# Mutating a minibinder against structural protein P5

The target was structural protein P5 from Photobacterium, possibly a single domain of it.

Target sequence: MNKNDAPRGIRNNNPLNIEFSTRNNWRGQVGSDGRFCIFQDDKFGFRAAARVLRSYQKRGINTIQSIVHTFAPSHENDSDHYANMVAKWSGYDKNKMLDVRNDDVAAKVIKAMARMEVGHKYTIGEVMEGVKLA

Starting binder sequence: SAEELARRMRELAKIFNPKNSADKTRLFELMPAMKGAMSRKELRRVLEEAIKKNPGLARSVLFNFDKFLDEKEYEDLKRRLR

In silico complex, binder last:
């Protein structure tokens, strides 16, 4: 597949579409596209996502439902539909309390979220390459 | 396949109601699958056709899947809203 034809998040090596902020300097961040970070390699995008989810957990945000509503808030309750897809694809109940300090748990959730964000089914191994660095 | 996903999107566009949870679920299943299976050009063509058929679908696509679109693609679709 031509890189030009790839989704924005894939072109940016940022499979979770982590938004650029001058307050953050992520490992492997090489720039931005004006809205989203650009990473040197997609494993650094996955690493950043794992750090985000772990930060959420410190705040008590540790179910798929609450993670998705914080990560991708929306009008018209559309975050519920995002969360339903992540639950389906990760295999976790939407309201199950998760421990994302566990690399396997984080990777399963992040893999499902990346599928929603960019439409690509990363392997668990690809996602884990980034998660284990977090 | 891209052809099957395009057909399912056309069928959804015929009846899509943004206040209907089942219709929203179908959209959230189709959009990532289409993005993964189609080129940018094909995806844009399928979305434009669907939005022309059902303008109510446009708002759901633009609010929930704007990240699938480059700025030019987003603005082109936004101009098709009434």
């Amino acid at each position: 597949m031509n890189k030009n034809d790839a989704p924005r998040g894939i072109r940016n090596n940022n499979p979770l579409n982590i938004e650029f902020s001058t307050r953050n300097n992520w490992r492997g961040q090489v720039g931005s596209d004006g809205r989203f970070c650009i990473f040197q390699d997609d494993k650094f995008g996955f690493r950043a996502a794992a750090r985000v989810l772990r930060s959420y957990q410190k705040r008590g945000i540790n179910t798929i439902q609450s993670i998705v509503h914080t990560f991708a808030p929306s009008h018209e309750n559309d975050s519920d539909h995002y969360a339903n897809m992540v639950a389906k694809w990760s295999g976790y109940d939407k309201n199950k309390m998760l421990d994302v300090r566990n690399d396997d748990v984080a990777a399963k959730v992040i893999k499902a979220m990346a599928r929603m964000e960019v439409g690509h089914k990363y392997t668990i191994g690809e996602v884990m390459e980034g998660v284990k660095l977090a | 396949s891209a052809e099957e996903l395009a057909r399912r999107m056309r069928e959804l566009a015929k009846i899509f109601n943004p206040k209907n949870s089942a219709d929203k679920t179908r959209l959230f299943e189709l959009m990532p699958a289409m993005k993964g299976a189609m080129s940018r050009k094909e995806l844009r063509r399928v979305l434009e056709e669907a939005i022309k058929k059902n303008p109510g679908l446009a708002r759901s696509v633009l609010f929930n899947f704007d990240k699938f679109l480059d700025e030019k693609e987003y603005e082109d679709l936004k101009r098709r809203l009434r």

All structures, and all verdicts on whether a mutation strengthened, weakened or maintained binding, were computed rather than measured.

## Round 1: E29→V

The mutation E29→V, in helix 2 of the binder, made predicted affinity far lower. The glutamate had rested against the target's M85 and formed a salt bridge with its K88. Valine is short and uncharged, so losing that pairing was a plausible cause, although the variant could not be placed reliably on the target. The starting design remained the parent sequence.

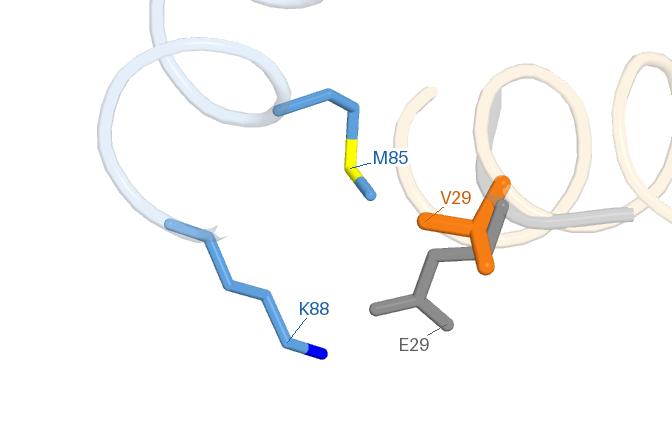
E29→V laid onto the earlier design's pose, with the old side chain in gray, the new one in orange and target residues M85 and K88 in blue. Throughout, dashed lines are the polar contacts of just the one model drawn; the text goes by what most predictions agree on, which may be fewer bonds.

## Round 2: F28→D

Also in helix 2, F28→D was predicted to be very harmful and was dropped. The phenylalanine had lain against D78, H81, Y82 and M116 of the target, whereas the variant had no dependable binding position. Aspartate probably both removed a broad nonpolar surface and brought a negative charge near D78.

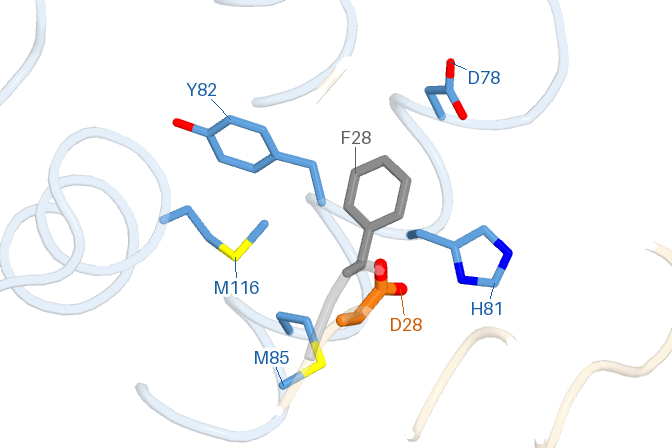
F28→D with target residues D78, H81, Y82, M85 and M116.

## Round 3: L69→F

In a binder loop, L69→F came out ahead in the prediction. Leucine had only grazed the target's R8, while the new residue hydrogen-bonded to it through the backbone. Elsewhere, binder K67 lost its packing against target E117. Since the new bond did not involve the ring, phenylalanine may have acted by adjusting how the loop sat. The mutation entered the parent sequence.

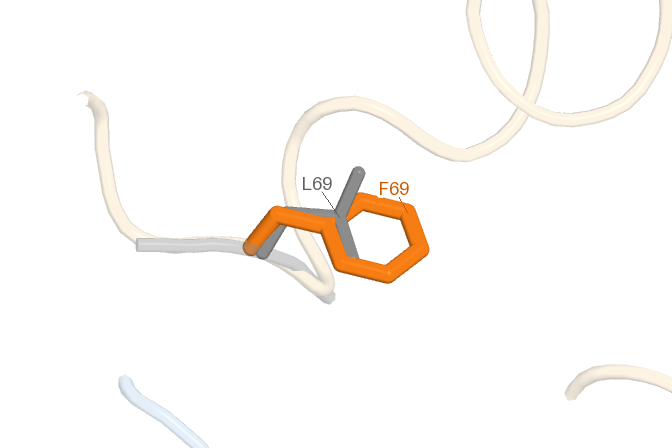
L69→F, with no target residue near enough to be drawn.

## Round 4: G36→Y

G36→Y, in helix 2, scored about level with the parent sequence and was not kept. Glycine had scarcely reached the target's G119. Tyrosine lay against target I10, G119 and H120 and hydrogen-bonded to H120, while binder K35 gained a bond to the backbone of target M116 and binder F68 met target P7.

However, K35 lost its own contact with P7, binder R40 lost its packing against target D5, and the salt bridge from binder D70 to target R11 broke. The gains and losses apparently cancelled.

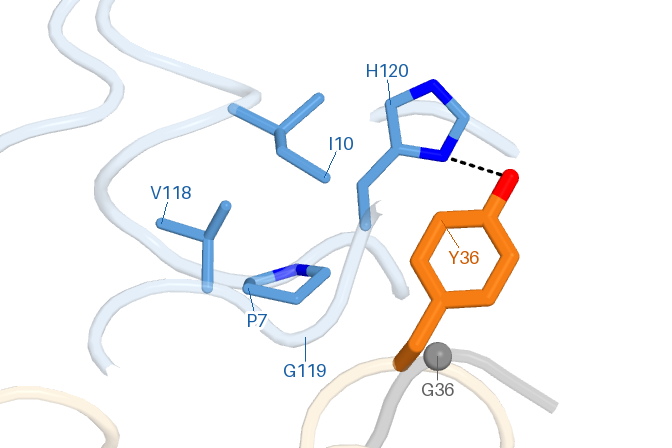
G36→Y with target residues P7, I10, V118, G119 and H120.

## Round 5: R40→Y

With R40→Y in helix 3, predicted affinity was lower. Despite a nearby like charge on the target's R11, arginine had hydrogen-bonded to the backbone of target N4 and leaned against D5. Tyrosine made no lasting contact, and added packing by binder K24, F65 and F68 did not compensate. Arginine's reach to the target backbone seemed to outweigh any repulsion, and R40 stayed.

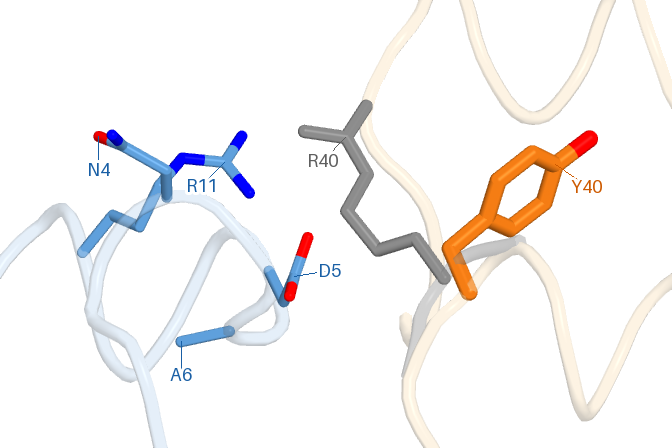
R40→Y with target residues N4, D5, A6 and R11.

## Round 6: E71→P

E71→P, at the start of helix 5, was predicted to be helpful. Glutamate had formed a salt bridge with the target's R8, which proline merely brushed, so the contacts did not explain the gain. Proline restricts the backbone and often suits the first turn of a helix, so it may have steadied this segment. It joined L69→F in the parent sequence.

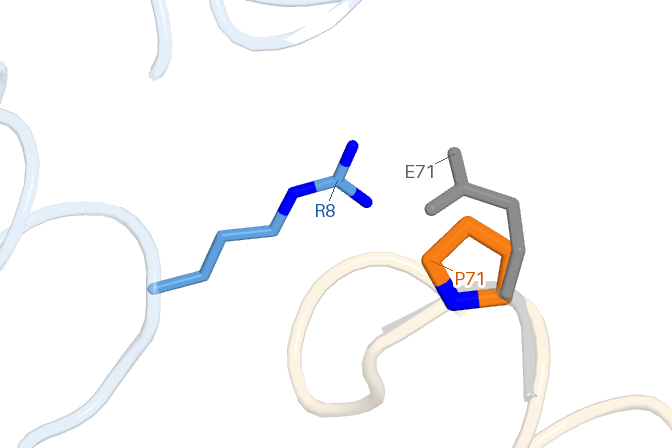
E71→P with target residue R8.

## Round 7: G36→Y

Applied to the parent sequence that now held P71, G36→Y came out behind in the prediction and was discarded. Where glycine had made only glancing contact, tyrosine again met target I10, G119 and H120, with a hydrogen bond to H120. Binder P32, K35 and N64 also gained contacts. Yet K35 again left target P7, and binder D70 lost its salt bridge with target R11. Making room for the ring may have cost more than the new contacts returned.

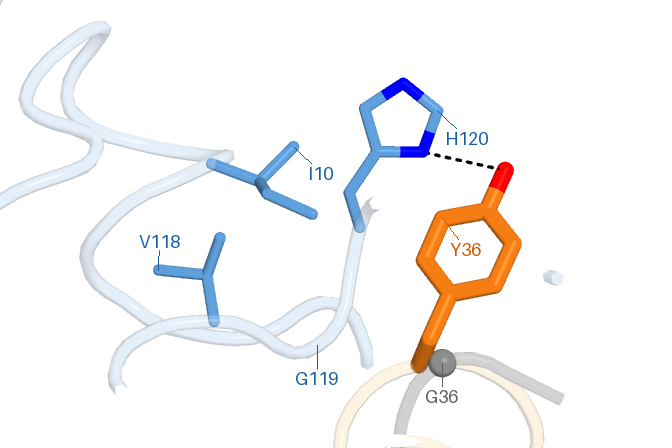
G36→Y with target residues I10, V118, G119 and H120.

## Round 8: F28→L

The helix 2 mutation F28→L scored far below the parent sequence and was rejected. In that parent, phenylalanine spanned target D78, H81, Y82, M85 and M116, but leucine reached only D78 and H81. Binder S21 also lost its hydrogen bonding to H81, although binder K35 and R40 gained bonds to the target backbone. Being nonpolar was evidently not enough here, probably because a shorter, branched side chain could not cover the patch.

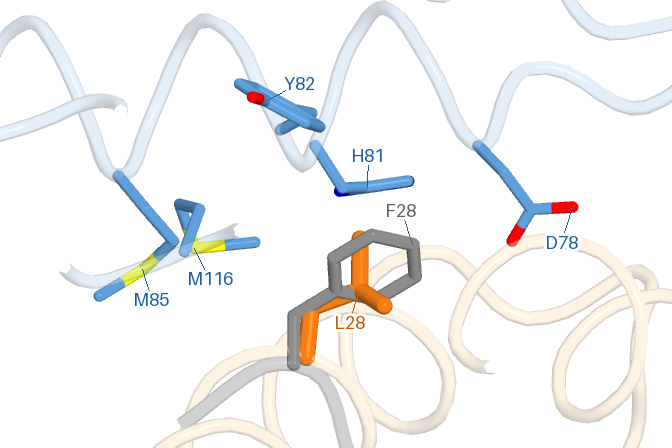
F28→L with target residues D78, H81, Y82, M85 and M116.

## Round 9: N64→Q

After N64→Q in helix 4, predicted affinity was higher. Asparagine had sat against target N77 and D78, bonding to the backbone of D78. Glutamine, which carries the same amide one carbon further out, bonded instead to the backbone of target M116.

New hydrogen bonds also ran from binder K24 to target N77, and from binder K35 and R40 to the backbones of target M116 and D5, respectively. Binder S21 let go of target H81, and binder F28 of target M85. The longer side chain may have allowed a better overall fit, and it was carried into the parent sequence.

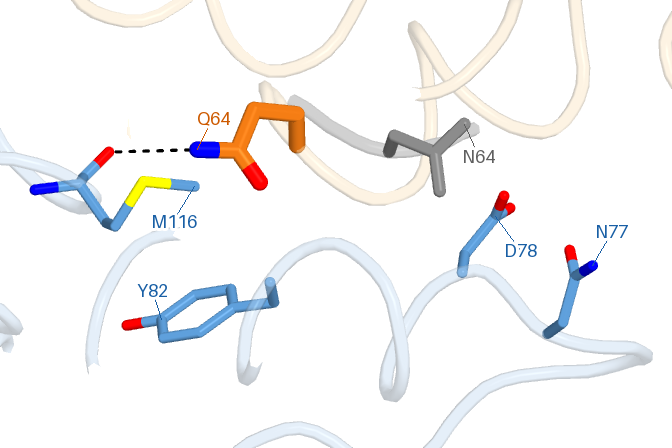
N64→Q with target residues N77, D78, Y82 and M116.

## Round 10: F28→L

Repeated with Q64 in place, F28→L was predicted to be very harmful. Phenylalanine had contacted target D78, H81 and Y82, of which leucine retained only H81. Binder K35 and R40 lost bonds to the target backbone, and binder F63 parted from target A72. A new salt bridge between binder K67 and target E117 did not rescue the variant. Leucine again seemed too small, and F28 stayed.

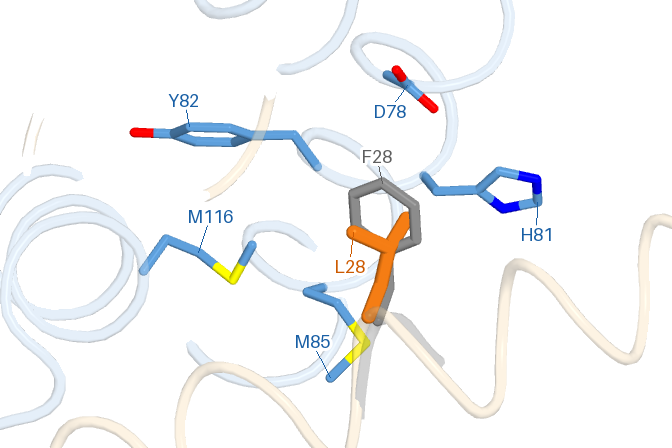
F28→L beside target residues D78, H81, Y82, M85 and M116.

## Round 11: F28→M

At the same position, F28→M scored below the parent sequence and was set aside. Methionine reached target M85 and M116 as well as D78, H81 and Y82, so wider contact did not ensure a better prediction. Its flexible chain may have been costlier to hold in place than a flat, rigid ring. Binder R40 also lost its bond to the backbone of target D5, and binder F68 its contact with target V118.

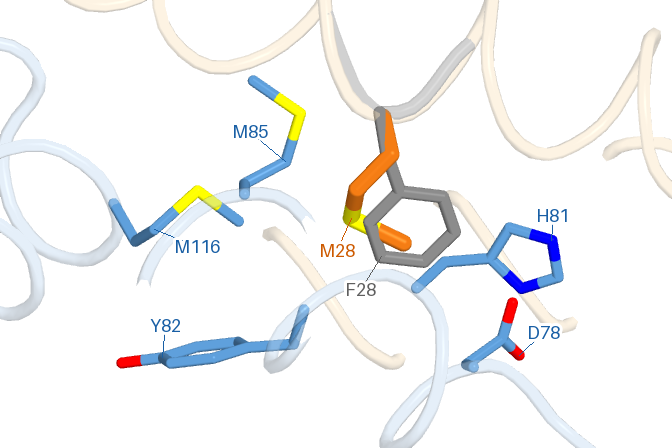
F28→M with target residues D78, H81, Y82, M85 and M116.

## Round 12: F68→Y

F68→Y, in helix 4, left predicted affinity essentially unchanged. Phenylalanine had touched the target's P7 and V118, while tyrosine kept only P7. The added hydroxyl gained no hydrogen bond to the target and appeared to be merely tolerated. The parent sequence retained F68.

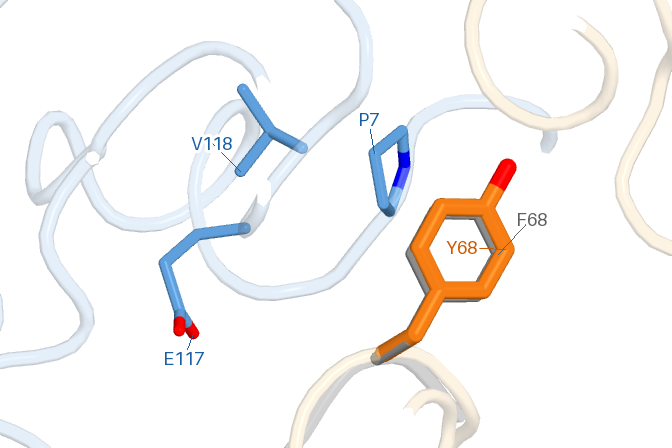
F68→Y with target residues P7, E117 and V118.

## Round 13: F28→Y

Back in helix 2, F28→Y was predicted to be harmless but no improvement, and it was not adopted. Tyrosine preserved the contacts with target D78, H81 and Y82, extended to M85 and M116, and hydrogen-bonded to D78. Set beside aspartate, leucine and methionine, it suggested that the aromatic ring was what mattered. The new bond may only have repaid the cost of taking the hydroxyl out of water.

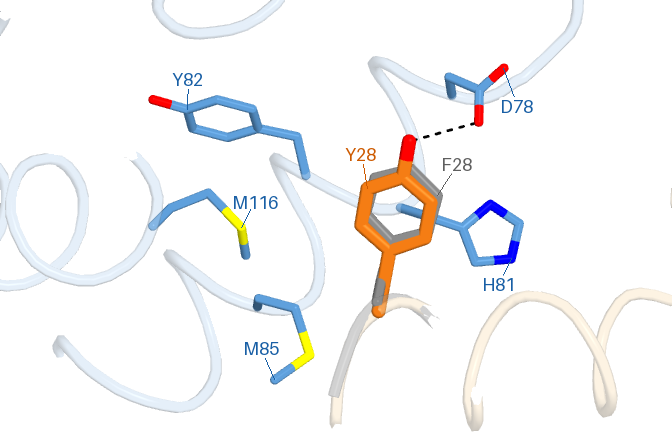
F28→Y with target residues D78, H81, Y82, M85 and M116.

## Round 14: F63→Y

The helix 4 mutation F63→Y came out about even in the prediction. Both rings nestled against target A72, S74, D78 and Y82, and tyrosine added hydrogen bonds to target S79 and the backbone of A72. This fairly polar site accommodated a hydroxyl, but the bonds probably just replaced ones made with water. The parent sequence was left as it was.

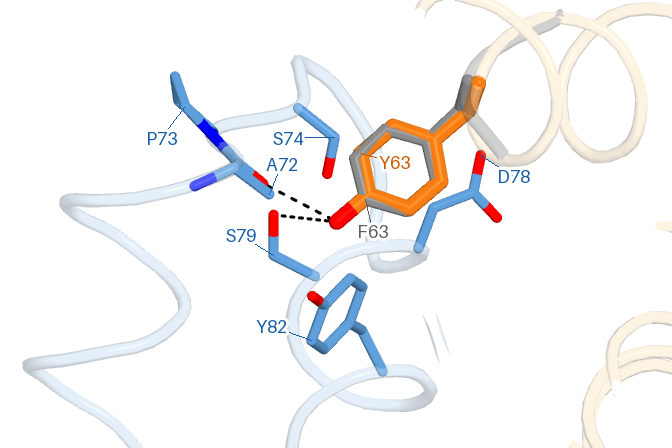
F63→Y with target residues A72, P73, S74, D78, S79 and Y82.

## Round 15: P32→Y

With P32→Y in helix 2, predicted affinity was much lower, so proline stayed. It had fitted against the target's W89 and M116. Tyrosine kept W89 but traded M116 for target R115 and G119, hydrogen-bonding to R115. Meanwhile, binder F28 lost target Y82 and binder K35 lost target V118, suggesting that the bulky ring disturbed the seating of the helix.

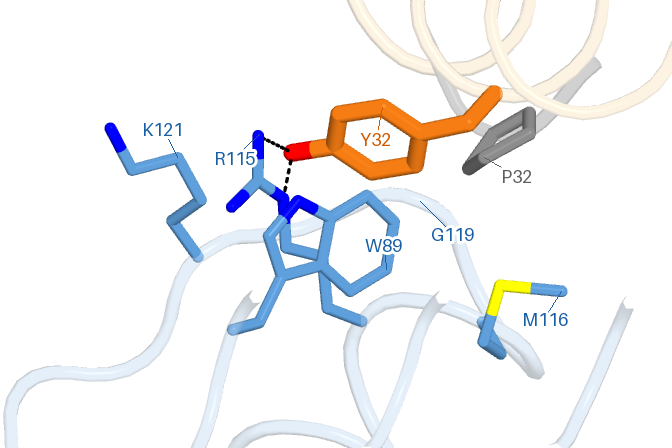
P32→Y with target residues W89, R115, M116, G119 and K121.

## Round 16: G36→Y

On the parent sequence that now included Q64, G36→Y came out far behind in the prediction and was not kept. Glycine had just skimmed target G119. Tyrosine contacted target I10, G119 and H120, this time without the hydrogen bond. Despite some gains elsewhere, binder K35 lost its bond to the backbone of target E117, and binder R40 its bonds to the backbones of target D5 and A6. The ring probably conflicted with this network, illustrating how a mutation's effect can depend on the surrounding sequence.

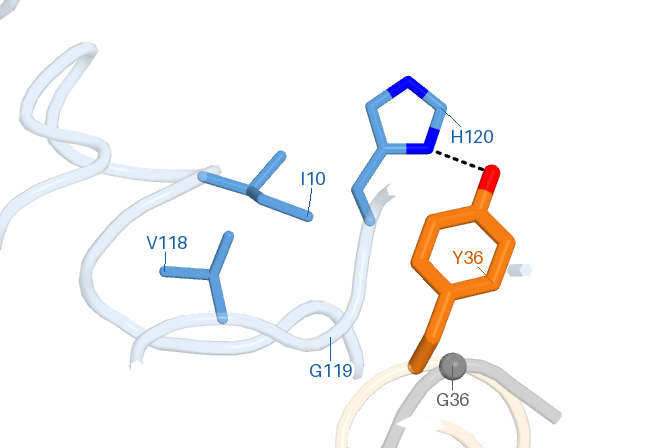
G36→Y beside target residues I10, V118, G119 and H120.

## Round 17: P32→K

P32→K, in helix 2, scored far below the parent sequence and was dropped. No trustworthy complex emerged, so lysine's contacts were unknown. Like tyrosine, it may have been too large for proline's place against target W89 and M116, and its positive charge may have been unwelcome near target R115.

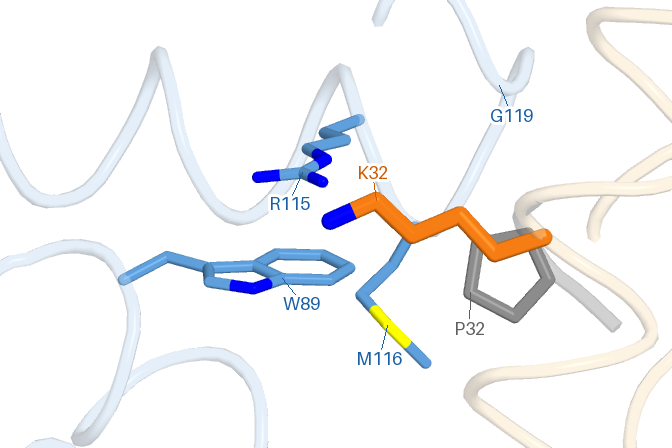
P32→K laid onto the earlier design's pose, with target residues W89, R115, M116 and G119.

## Round 18: D70→Q

In the loop before helix 5, D70→Q was predicted to be harmful. Aspartate had formed a salt bridge with the target's R11, whereas neutral glutamine made only faint contact with target R8 and R11. Binder F68 also lost target V118, while binder K67 gained a salt bridge with target E117. The missing negative charge was the likeliest cause, and D70 was retained.

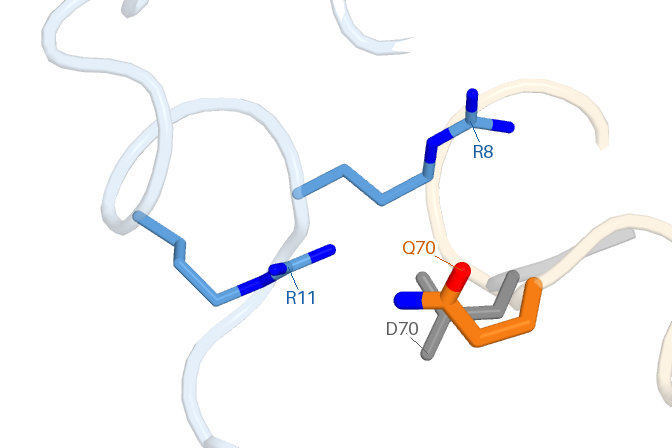
D70→Q with target residues R8 and R11.

## The final design

The best design combined L69→F, E71→P and N64→Q. Its predicted affinity was far higher than that of the starting design, and its interface was modelled with confidence.

Final binder sequence: SAEELARRMRELAKIFNPKNSADKTRLFELMPAMKGAMSRKELRRVLEEAIKKNPGLARSVLFQFDKFFDPKEYEDLKRRLR

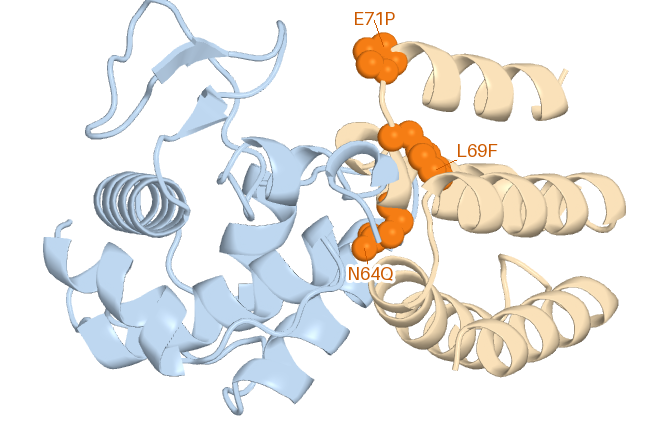
The whole final complex, with the target in pale blue, the binder in pale orange and the side chains that differ from the start as orange spheres.

## What this target wants from a binder

The predictions favored an aromatic ring at binder position 28, against target D78, H81 and Y82, and compact proline at 32, against target W89 and M116. Phenylalanine and tyrosine served about equally at 28, as they did at 63 near target A72 and at 68 near target P7.

Around this packing, they favored acidic residues at binder positions 29 and 70, paired with target K88 and R11. They also preferred long hydrogen-bond donors that reached the target backbone: arginine at 40 and glutamine at 64, accompanied by the binder's unmutated K35. Phenylalanine at 69 and proline at 71 helped, possibly by shaping the binder's own backbone.

The predictions argued against removing the charges at binder positions 29 and 70, replacing the ring at 28 with a nonaromatic side chain, or putting tyrosine at 40. They also disfavored large residues at 32 and 36, where tyrosine's new contacts came at the expense of existing ones.